Engineer: A phenylalanine near the target's N terminus sits against several side chains of this nanobody. The target is a putative NAD(P)H nitroreductase from Polynucleobacter.

Its sequence is: MDQFAEQLIHGRTHISPKRLGSPEPSTSQKETILLAANAAPDHGRMVPWRFIEIQESSRSALGEVFRQCLLDRDQAATSIQQQEALDKASRGPLLLLAVANYKDSNEDISKQEKLISLGCAIQNILLTAYAFGFGSGLSSGRALQSDRVRSLFKLTNDEEPICFITIGTVLKNKPGRIRPSLSEYHSIF

The starting nanobody is: ELQLVESGGGLVQAGGSLTVSCAASGSYDELGHMGWSRQAPGKERELVAEIAPQGQATYADTVKGRFTISRDNAKNTLYLQMNSLKPEDTAMYYCAALAISTEEGAITLYWGQGTQVTVSG

Modelled complex:
């Protein structure tokens, strides 16, 4: 067994956006990271994903959408809670939105199968970022289910925003979490 | 393609010290993580230590505190300083590196041919 190769998989862990800072991947490294999505299994070669890079100049607009989504759920949200919602959009130096594309050019391929393919593409991105020495983390939230996020990113009816990806330099390491044993998820039929 | 050449192996008495090194050369876009693995006769190859491009290192429990991995990115050279050597450290020591292709997004694992370290006594 090649334990060095296993460290690429097992050494990569979730790093929260608050613990990711500059520098971000260079332009060449970012392109290489995004190209890794192409290695994902893709039944029917549908390319059922899109990745939107969120530029620094757009972070305030995203933050305002997060704040408005908070108020939609909780009209009594305090100014502190609203500021935290705004701050979430500014965390981390490289921010991507992962979007599922369910375009119906092949009805034999289910939505669930397309989401599996997107998950593989996302993981390839995370592993490639780790190979360069960067940390990364996925984040989500109720705002992703809102019409406000759909409107901000001009998503089509066939598209669903799935999660954010943050990539950057690890500012502070945390102890790794205990991972499940094999018996928790493997059985024989 | 990437070539990895190890050097510095040899015979050393128990309790002694030795440094092995690995020079990376050839055609590649970027080097990612690098590391050392070892294989004793009749045993599986095992990871000894690895180091990120930014210098963060991880060690196997069996060598922690005795071995130090380092890299010189300007020279593309990897080092393993081995102190307080034990007969159990006797093995062929292999250099490994991830080469990252910026055109294809591919990550390829390369191995060197190895350098023998023998600890007597």
């Amino acid at each position: 067994m090649d334990q060095f190769a296993e460290q690429l998989i097992h050494g990569r862990t979730h790093i929260s956006p608050k613990r990711l800072g500059s520098p971000e991947p260079s332009t060449s490294q970012k392109e290489t990271i995004l190209l890794a999505a192409n290695a994902a299994p893709d039944h029917g070669r549908m390319v059922p994903w899109r990745f939107i890079e969120i530029q620094e100049s757009s972070r305030s607009a995203l933050g305002e959408v997060f704040r408005q989504c908070l108020l939609d759920r909780d009209q009594a949200a305090t100014s502190i809670q609203q500021q935290e919602a705004l701050d979430k959009a500014s965390r981390g130096p490289l921010l991507l939105l992962a979007v599922a594309n369910y375009k119906d050019s092949n009805e034999d391929i289910s939505k669930q199968e397309k989401l599996i393919s997107l998950g593989c593409a996302i993981q390839n991105i995370l592993l490639t970022a780790y190979a360069f020495g960067f940390g990364s983390g996925l984040s989500s939230g109720r705002a992703l289910q809102s019409d406000r996020v759909r409107s901000l990113f001009k998503l089509t009816n066939d598209e669903e925003p799935i999660c954010f990806i943050t990539i950057g330099t690890v500012l502070k390491n945390k102890p790794g979490r205990i991972r499940p044993s094999l018996s928790e998820y493997h059985s024989i039929f | 393609e990437l070539q990895l050449v190890e050097s510095g192996g040899g015979l050393v008495q128990a309790g002694g010290s030795l440094t092995v090194s690995c020079a990376a050369s050839g055609s590649y876009d970027e080097l990612g993580h690098m590391g050392w693995s070892r294989q004793a006769p009749g045993k599986e190859r095992e990871l000894v230590a690895e180091i990120a491009p930014q210098g963060q290192a991880t060690y196997a429990d069996t060598v922690k505190g005795r071995f130090t991995i380092s890299r010189d990115n300007a020279k593309n050279t990897l080092y393993l300083q081995m102190n307080s050597l034990k007969p159990e450290d006797t093995a062929m020591y292999y250099c490994a590196a991830l080469a990252i292709s910026t055109e294809e997004g591919a990550i390829t694992l390369y191995w060197g041919q190895g350098t023998q370290v023998t600890v007597s006594g």

Analyst: That is target F4, with each chain numbered sequentially rather than by an antibody scheme. Binder L47, E50, A96, L98, L109 and W111 surround it, while the binding loops, or CDRs, also cover target T128 and Y130 through G133. Every structure and binding effect here is a computed estimate, not a measurement.

Engineer: In CDR3, E104 only brushes target L35. Is the target predicted to be bound less tightly after E104->T?

Analyst: No, far more tightly, so this becomes the baseline, the best design so far and the one we build on. T104 just grazes target L35 and A36, but the backbone of binder G105 gains a hydrogen bond to target T128. A smaller, uncharged neighbor may let that glycine settle against the helix.

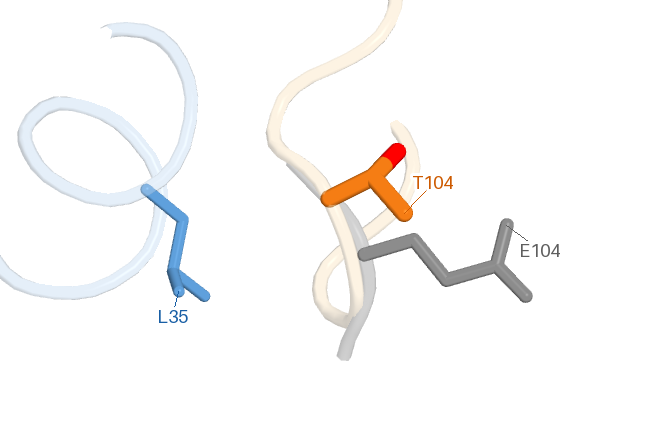
E104->T is shown beside target L35, with the old side chain gray, the new one orange and the target blue. Only one of the repeated predictions is pictured each time, with dashes for its possible hydrogen bonds; the description keeps to bonds found in a majority of the models.

Engineer: A97 in CDR3 grazes target F4. Does A97->H leave the target bound more firmly in the model than the baseline does?

Analyst: No, less firmly, so alanine stays. H97 still only grazes F4, and binder P53 gains contact with target G133. These contacts don't explain the loss.

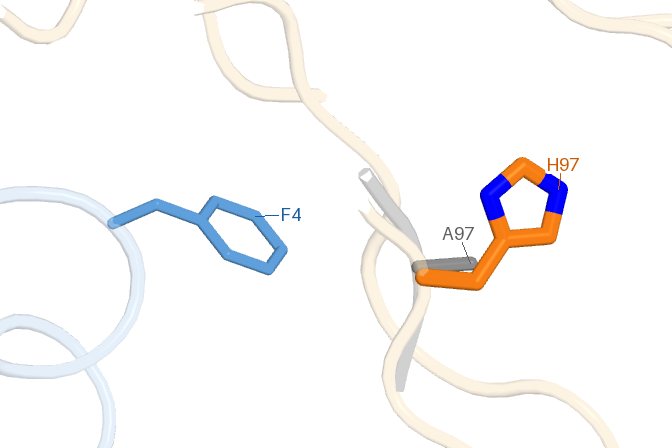
A97->H is shown with target F4.

Engineer: In CDR1, E30 rests on target F132 and M34 brushes target F4. Does E30->W + M34->V improve predicted affinity?

Analyst: No, it drops sharply. W30 reaches target Q29 as well as F132, and V34 still brushes F4. The added contact doesn't account for the result, and either mutation could be responsible.

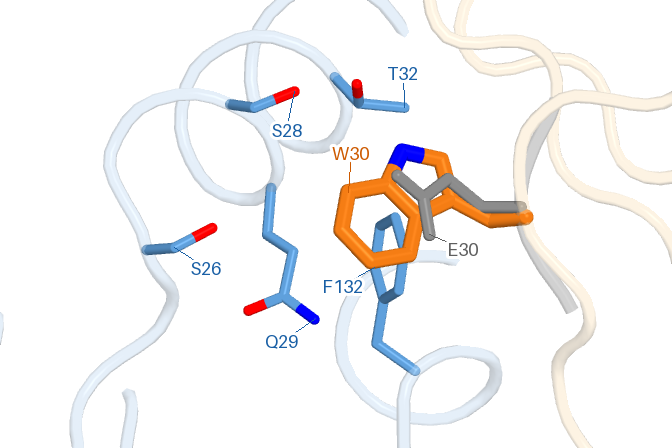
E30->W appears among target S26, S28, Q29, T32 and F132.

Engineer: M34->T + I100->F changes that same lightly touching methionine and a CDR3 isoleucine lying against target A131 and F132. Should we expect looser binding?

Analyst: Yes, much looser. The nanobody has no reliable placement, so there are no new contacts to read. An aromatic ring may be too bulky at 100, but this trial can't separate that from the change at 34.

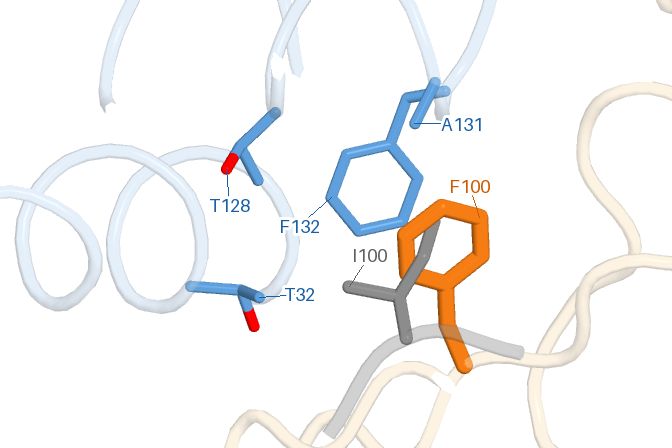
I100->F is drawn with target T32, T128, A131 and F132.

Engineer: E50 in CDR2 meets target F4 and Q7, and I107 in CDR3 nestles among target L8, L127, T128 and A131. Does E50->F + I107->V give a firmer predicted hold?

Analyst: No, a far weaker one. F50 adds target Y130, while V107 loses L127. Binder H33 trades packing against target A131 for a hydrogen bond to its backbone. Valine, one carbon shorter, may underfill the hydrophobic patch, though the ring at 50 could also be costly.

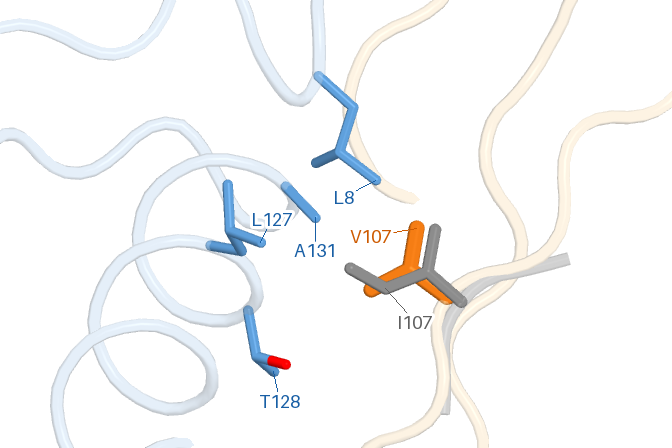
I107->V is shown with target L8, L127, T128 and A131.

Engineer: Binder A97 skims target F4, and G105 makes its backbone hydrogen bond to target T128. Does computed affinity improve with A97->Y + G105->Y?

Analyst: No, it falls steeply, and no trustworthy binding arrangement emerges. Two large rings replacing tiny residues may disturb the shape of CDR3, with neither singled out.

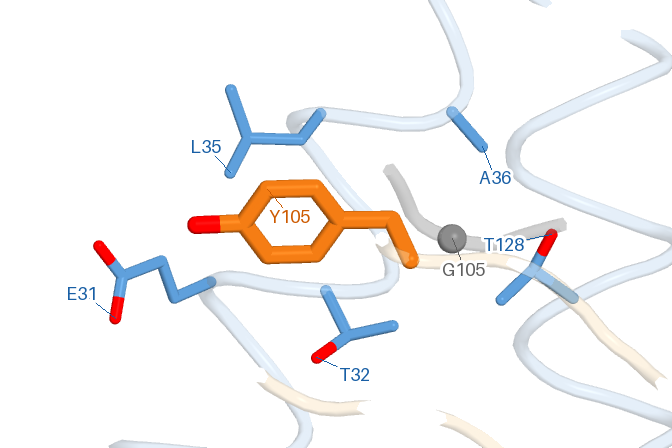
G105->Y appears with target E31, T32, L35, A36 and T128.

Engineer: P53 in CDR2 leans on target F132, and binder I107 fills the patch around target L8 and L127. Is the modelled grip looser after P53->I + I107->F?

Analyst: Yes, far looser, and the complex is too uncertain to describe. Losing proline's rigidity could unsettle CDR2, or phenylalanine could overfill the space at 107.

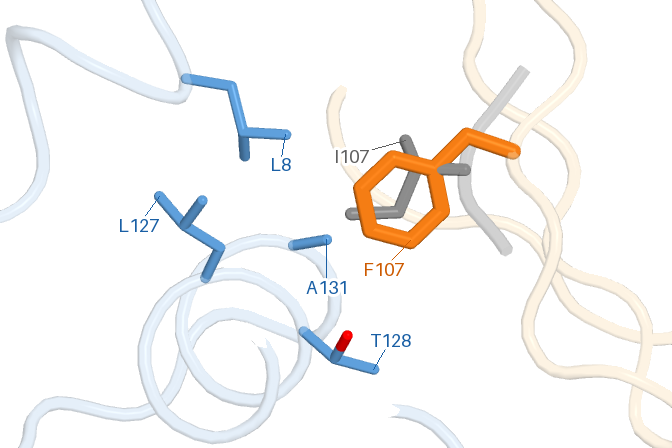
I107->F is drawn beside target L8, L127, T128 and A131.

Engineer: Q56 in CDR2 has no consistent contact with the target. Is Q56->L expected to bind more firmly than the baseline?

Analyst: No, less firmly. L56 only skims target N173. Leucine presumably gives up a polar group at an exposed position without finding a hydrophobic surface in return.

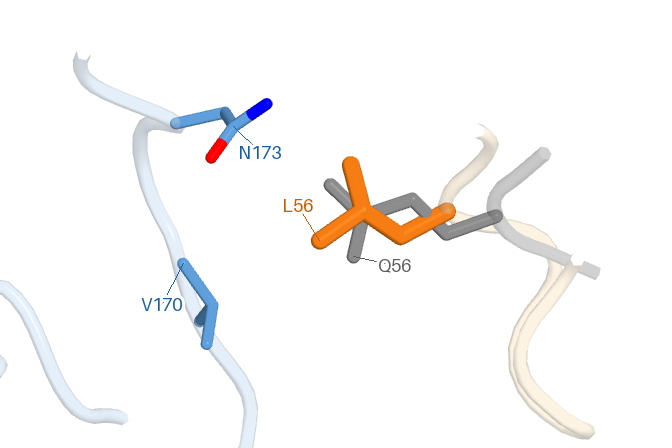
Q56->L is shown with target V170 and N173.

Engineer: H33 in CDR1 lies against target Y130, A131 and G133. Its side chain hydrogen-bonds to the Y130 backbone, and its backbone to that of A131. Does H33->V raise predicted affinity?

Analyst: No, affinity drops. V33 keeps the A131 backbone bond and touches target F4, but loses the Y130 bond and histidine's packing. Binder E50, P53 and Q54 also lose some packing, though E30 gains a bond to target S28 and Q54 reaches target F134. The likely cost is that valine's short side chain cannot donate a hydrogen bond.

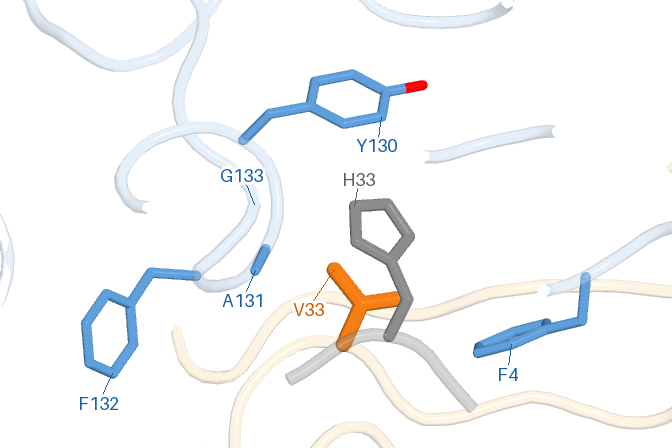
H33->V appears among target F4, Y130, A131, F132 and G133.

Engineer: Binder I100 covers target A131 and F132, next to I107 on target L8, L127, T128 and A131. Will I100->L + I107->V loosen the predicted binding?

Analyst: Yes, greatly, leaving no dependable placement. Both replacements remain hydrophobic, which suggests that exact shape matters at one or both positions.

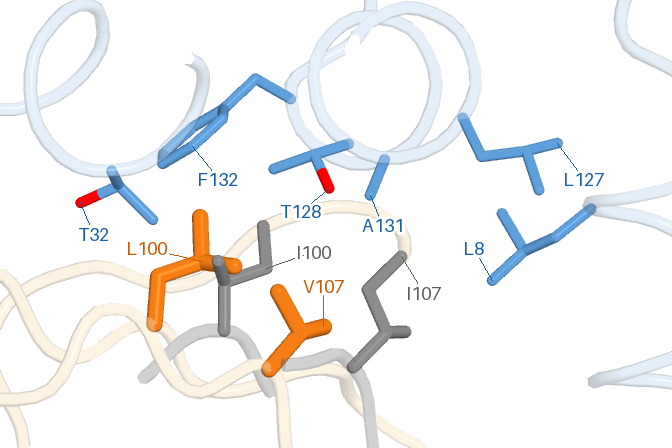
I100->L + I107->V is shown with target L8, T32, L127, T128, A131 and F132.

Engineer: H33->F + Q56->L replaces the histidine bonded to target Y130 and the glutamine without a steady partner. Is the target held more firmly in the model?

Analyst: No, far less firmly. F33 preserves histidine's packing and the backbone bond with target A131, but not the Y130 bond. L56 finds no steady partner. Binder E50 comes away from target F4 and Q7, while E30 bonds to target S28. Q56->L alone costs less, so a ring without a hydrogen-bond donor probably adds to the damage.

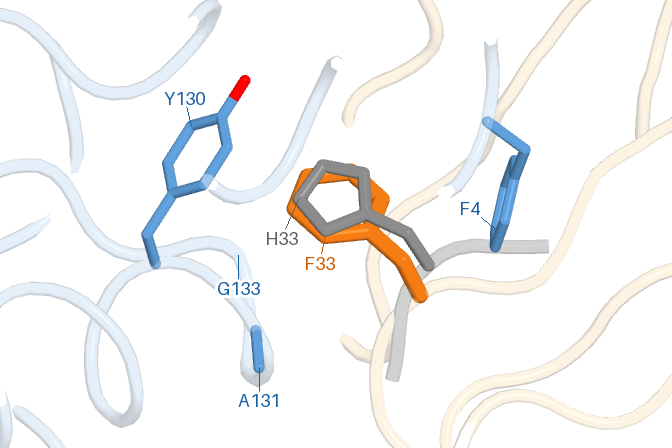
H33->F is drawn with target F4, Y130, A131 and G133.

Engineer: G32 in CDR1 grazes target A131, and L98 in CDR3 bridges target F4 and A131. Does G32->S + L98->I improve expected affinity?

Analyst: No, it drops a long way. S32 presses against A131 and bonds to its backbone, while I98 keeps only F4. Binder E30 and P53 gain contacts, but H33 loses its bonds to target Y130 and A131, and Q54 its bond to target F132. The pair seems to shift the loops, gaining new bonds at the expense of an existing network.

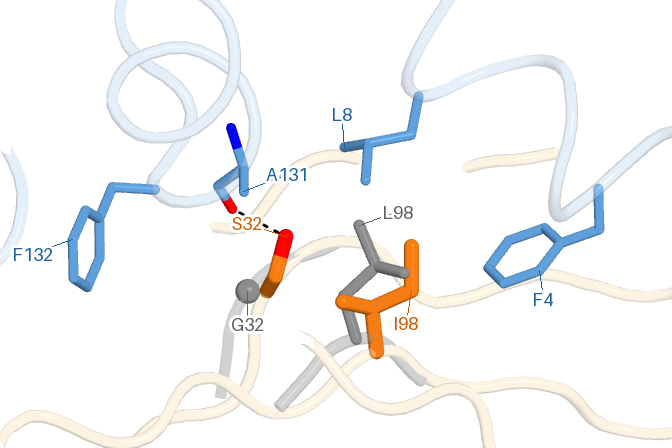
G32->S + L98->I appears with target F4, L8, A131 and F132.

Engineer: A52 in CDR2 just reaches target G133, and E103 in CDR3 brushes target L35. Is predicted binding less tight after A52->T + E103->S?

Analyst: No, tighter, and both join E104->T in the baseline. T52 now sits against G133, while S103 still only brushes L35. Threonine plausibly fills space left open by the target's glycine, although removing the charge at 103 may contribute too.

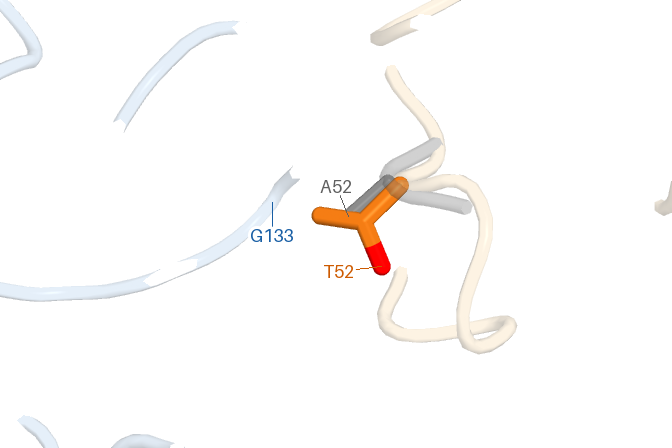
A52->T is shown beside target G133.

Engineer: Q54 in CDR2 bonds to the backbone of target F132 and rests on G133. Binder T104 grazes target L35 and A36. Does Q54->Y + T104->D give a firmer computed hold than this baseline?

Analyst: No, a much weaker one. Y54 exchanges glutamine's contacts for a bond to target Q29 and packing against F134, and D104 touches as lightly as threonine. The lost backbone bond, the return of negative charge at 104, or both could explain it.

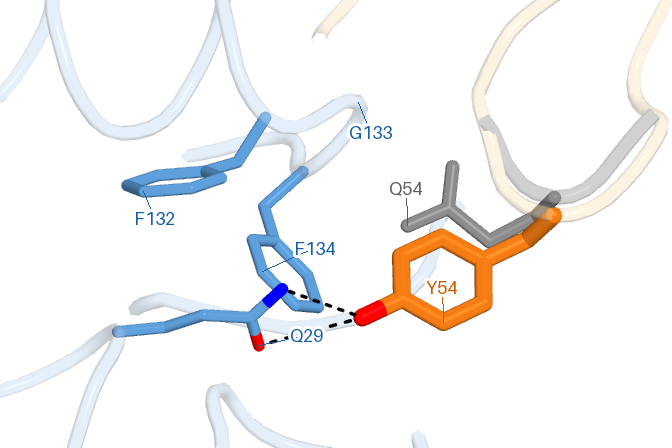
Q54->Y is drawn with target Q29, F132, G133 and F134.

Engineer: G35, at the end of CDR1, has only glancing contact with target F4. Does G35->I improve modelled affinity?

Analyst: No, it falls sharply. I35 makes no steady target contact. Binder L47 loses its packing against target Q3 and F4, and E50 loses F4, although the backbone of binder R45 gains a bond to Q3. Glycine probably leaves room that lets the target's ring sit among these side chains.

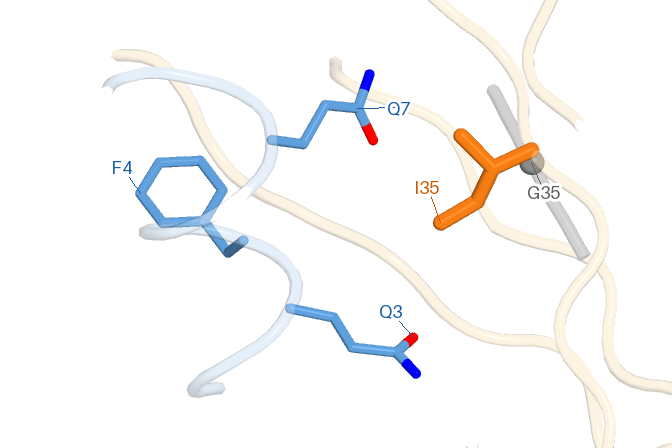
G35->I appears with target Q3, F4 and Q7.

Engineer: Binder Q54 bonds to the backbone of target F132, and G105 to target T128. Should Q54->L + G105->V bind less tightly, by prediction?

Analyst: Yes, far less tightly. Both bonds disappear, with L54 lying against target F134 and V105 against target L35 and A36. Binder L47, L98 and I107 each lose some packing, while E30 bonds to target Q29. The new hydrophobic contacts apparently don't repay those losses, though each mutation's share is unknown.

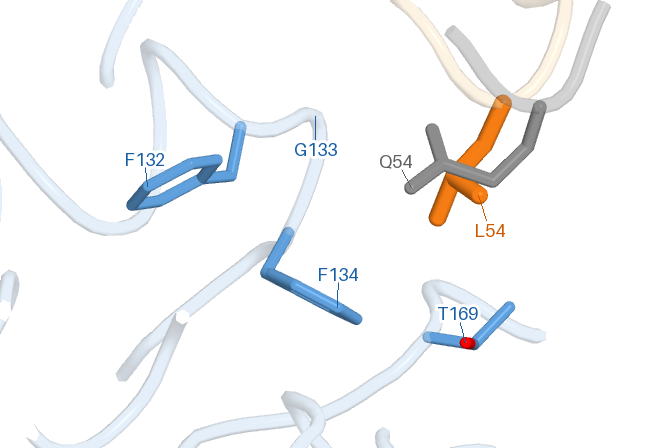
Q54->L is shown with target F132, G133, F134 and T169.

Engineer: In the baseline, H33 rests on target Y130 and A131 and bonds to both backbones, while T108 in CDR3 has no steady contact. Does H33->R + T108->S leave the target more firmly bound in the model?

Analyst: Yes, more firmly, and both are kept. R33 retains both bonds and lies against target Y130 and G133, and binder Q54 gains target F134. S108 has no steady contact either. Arginine, like histidine but unlike valine or phenylalanine, can donate a side-chain hydrogen bond, and its reach may suit this site. Still, nothing isolates it from T108->S.

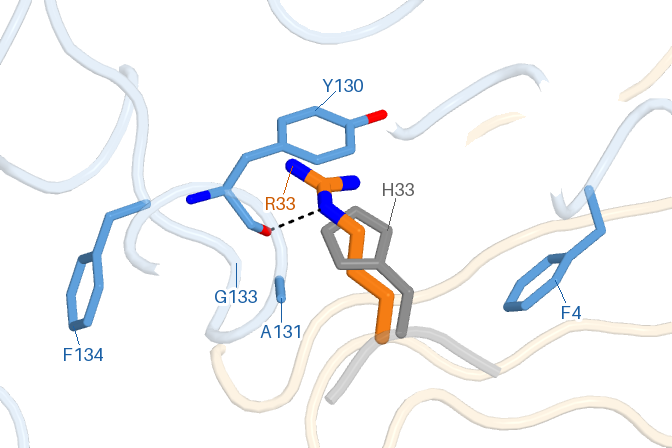
H33->R is drawn among target F4, Y130, A131, G133 and F134.

Engineer: Which design ranks highest overall?

Analyst: The one carrying H33->R + A52->T + E103->S + E104->T + T108->S. It is predicted to bind far better than the start, with a confidently modelled interface.

Its sequence is: ELQLVESGGGLVQAGGSLTVSCAASGSYDELGRMGWSRQAPGKERELVAEITPQGQATYADTVKGRFTISRDNAKNTLYLQMNSLKPEDTAMYYCAALAISTSTGAISLYWGQGTQVTVSG

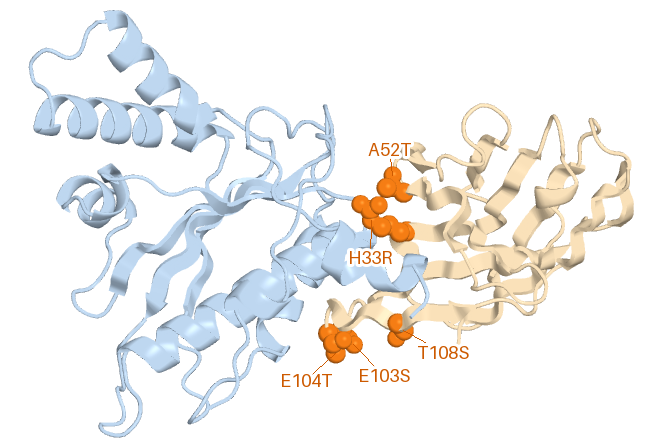
The whole final complex shows the target in pale blue and the binder in pale orange, with side chains that differ from the start as orange spheres.

Engineer: So what does this target want from a binder?

Analyst: The predictions favor a largely hydrophobic cradle for target F4, formed by binder L47, E50, A96, L98, L109 and W111, with small residues at 35 and 97. Beside it, they favor isoleucines at binder 100 and 107, together covering target L8, L127, T128, A131 and F132. Every variant changing either fares far worse, though always with a second mutation present.

They also favor hydrogen bonds to the target's backbone: arginine or histidine at binder 33 for Y130, glutamine at 54 for F132, and glutamine at 56, which reaches V170 in the final design. Threonine suits 52, against target G133, though it appears only alongside E103->S. In CDR3, the clearest preference is for uncharged threonine over glutamate at 104, next to a glycine at 105 whose backbone bonds to target T128.

The predictions argue against crowding target F4, reshaping the binder's two isoleucines, putting an acid at 104, or trading those hydrogen bonds for extra hydrophobic contact.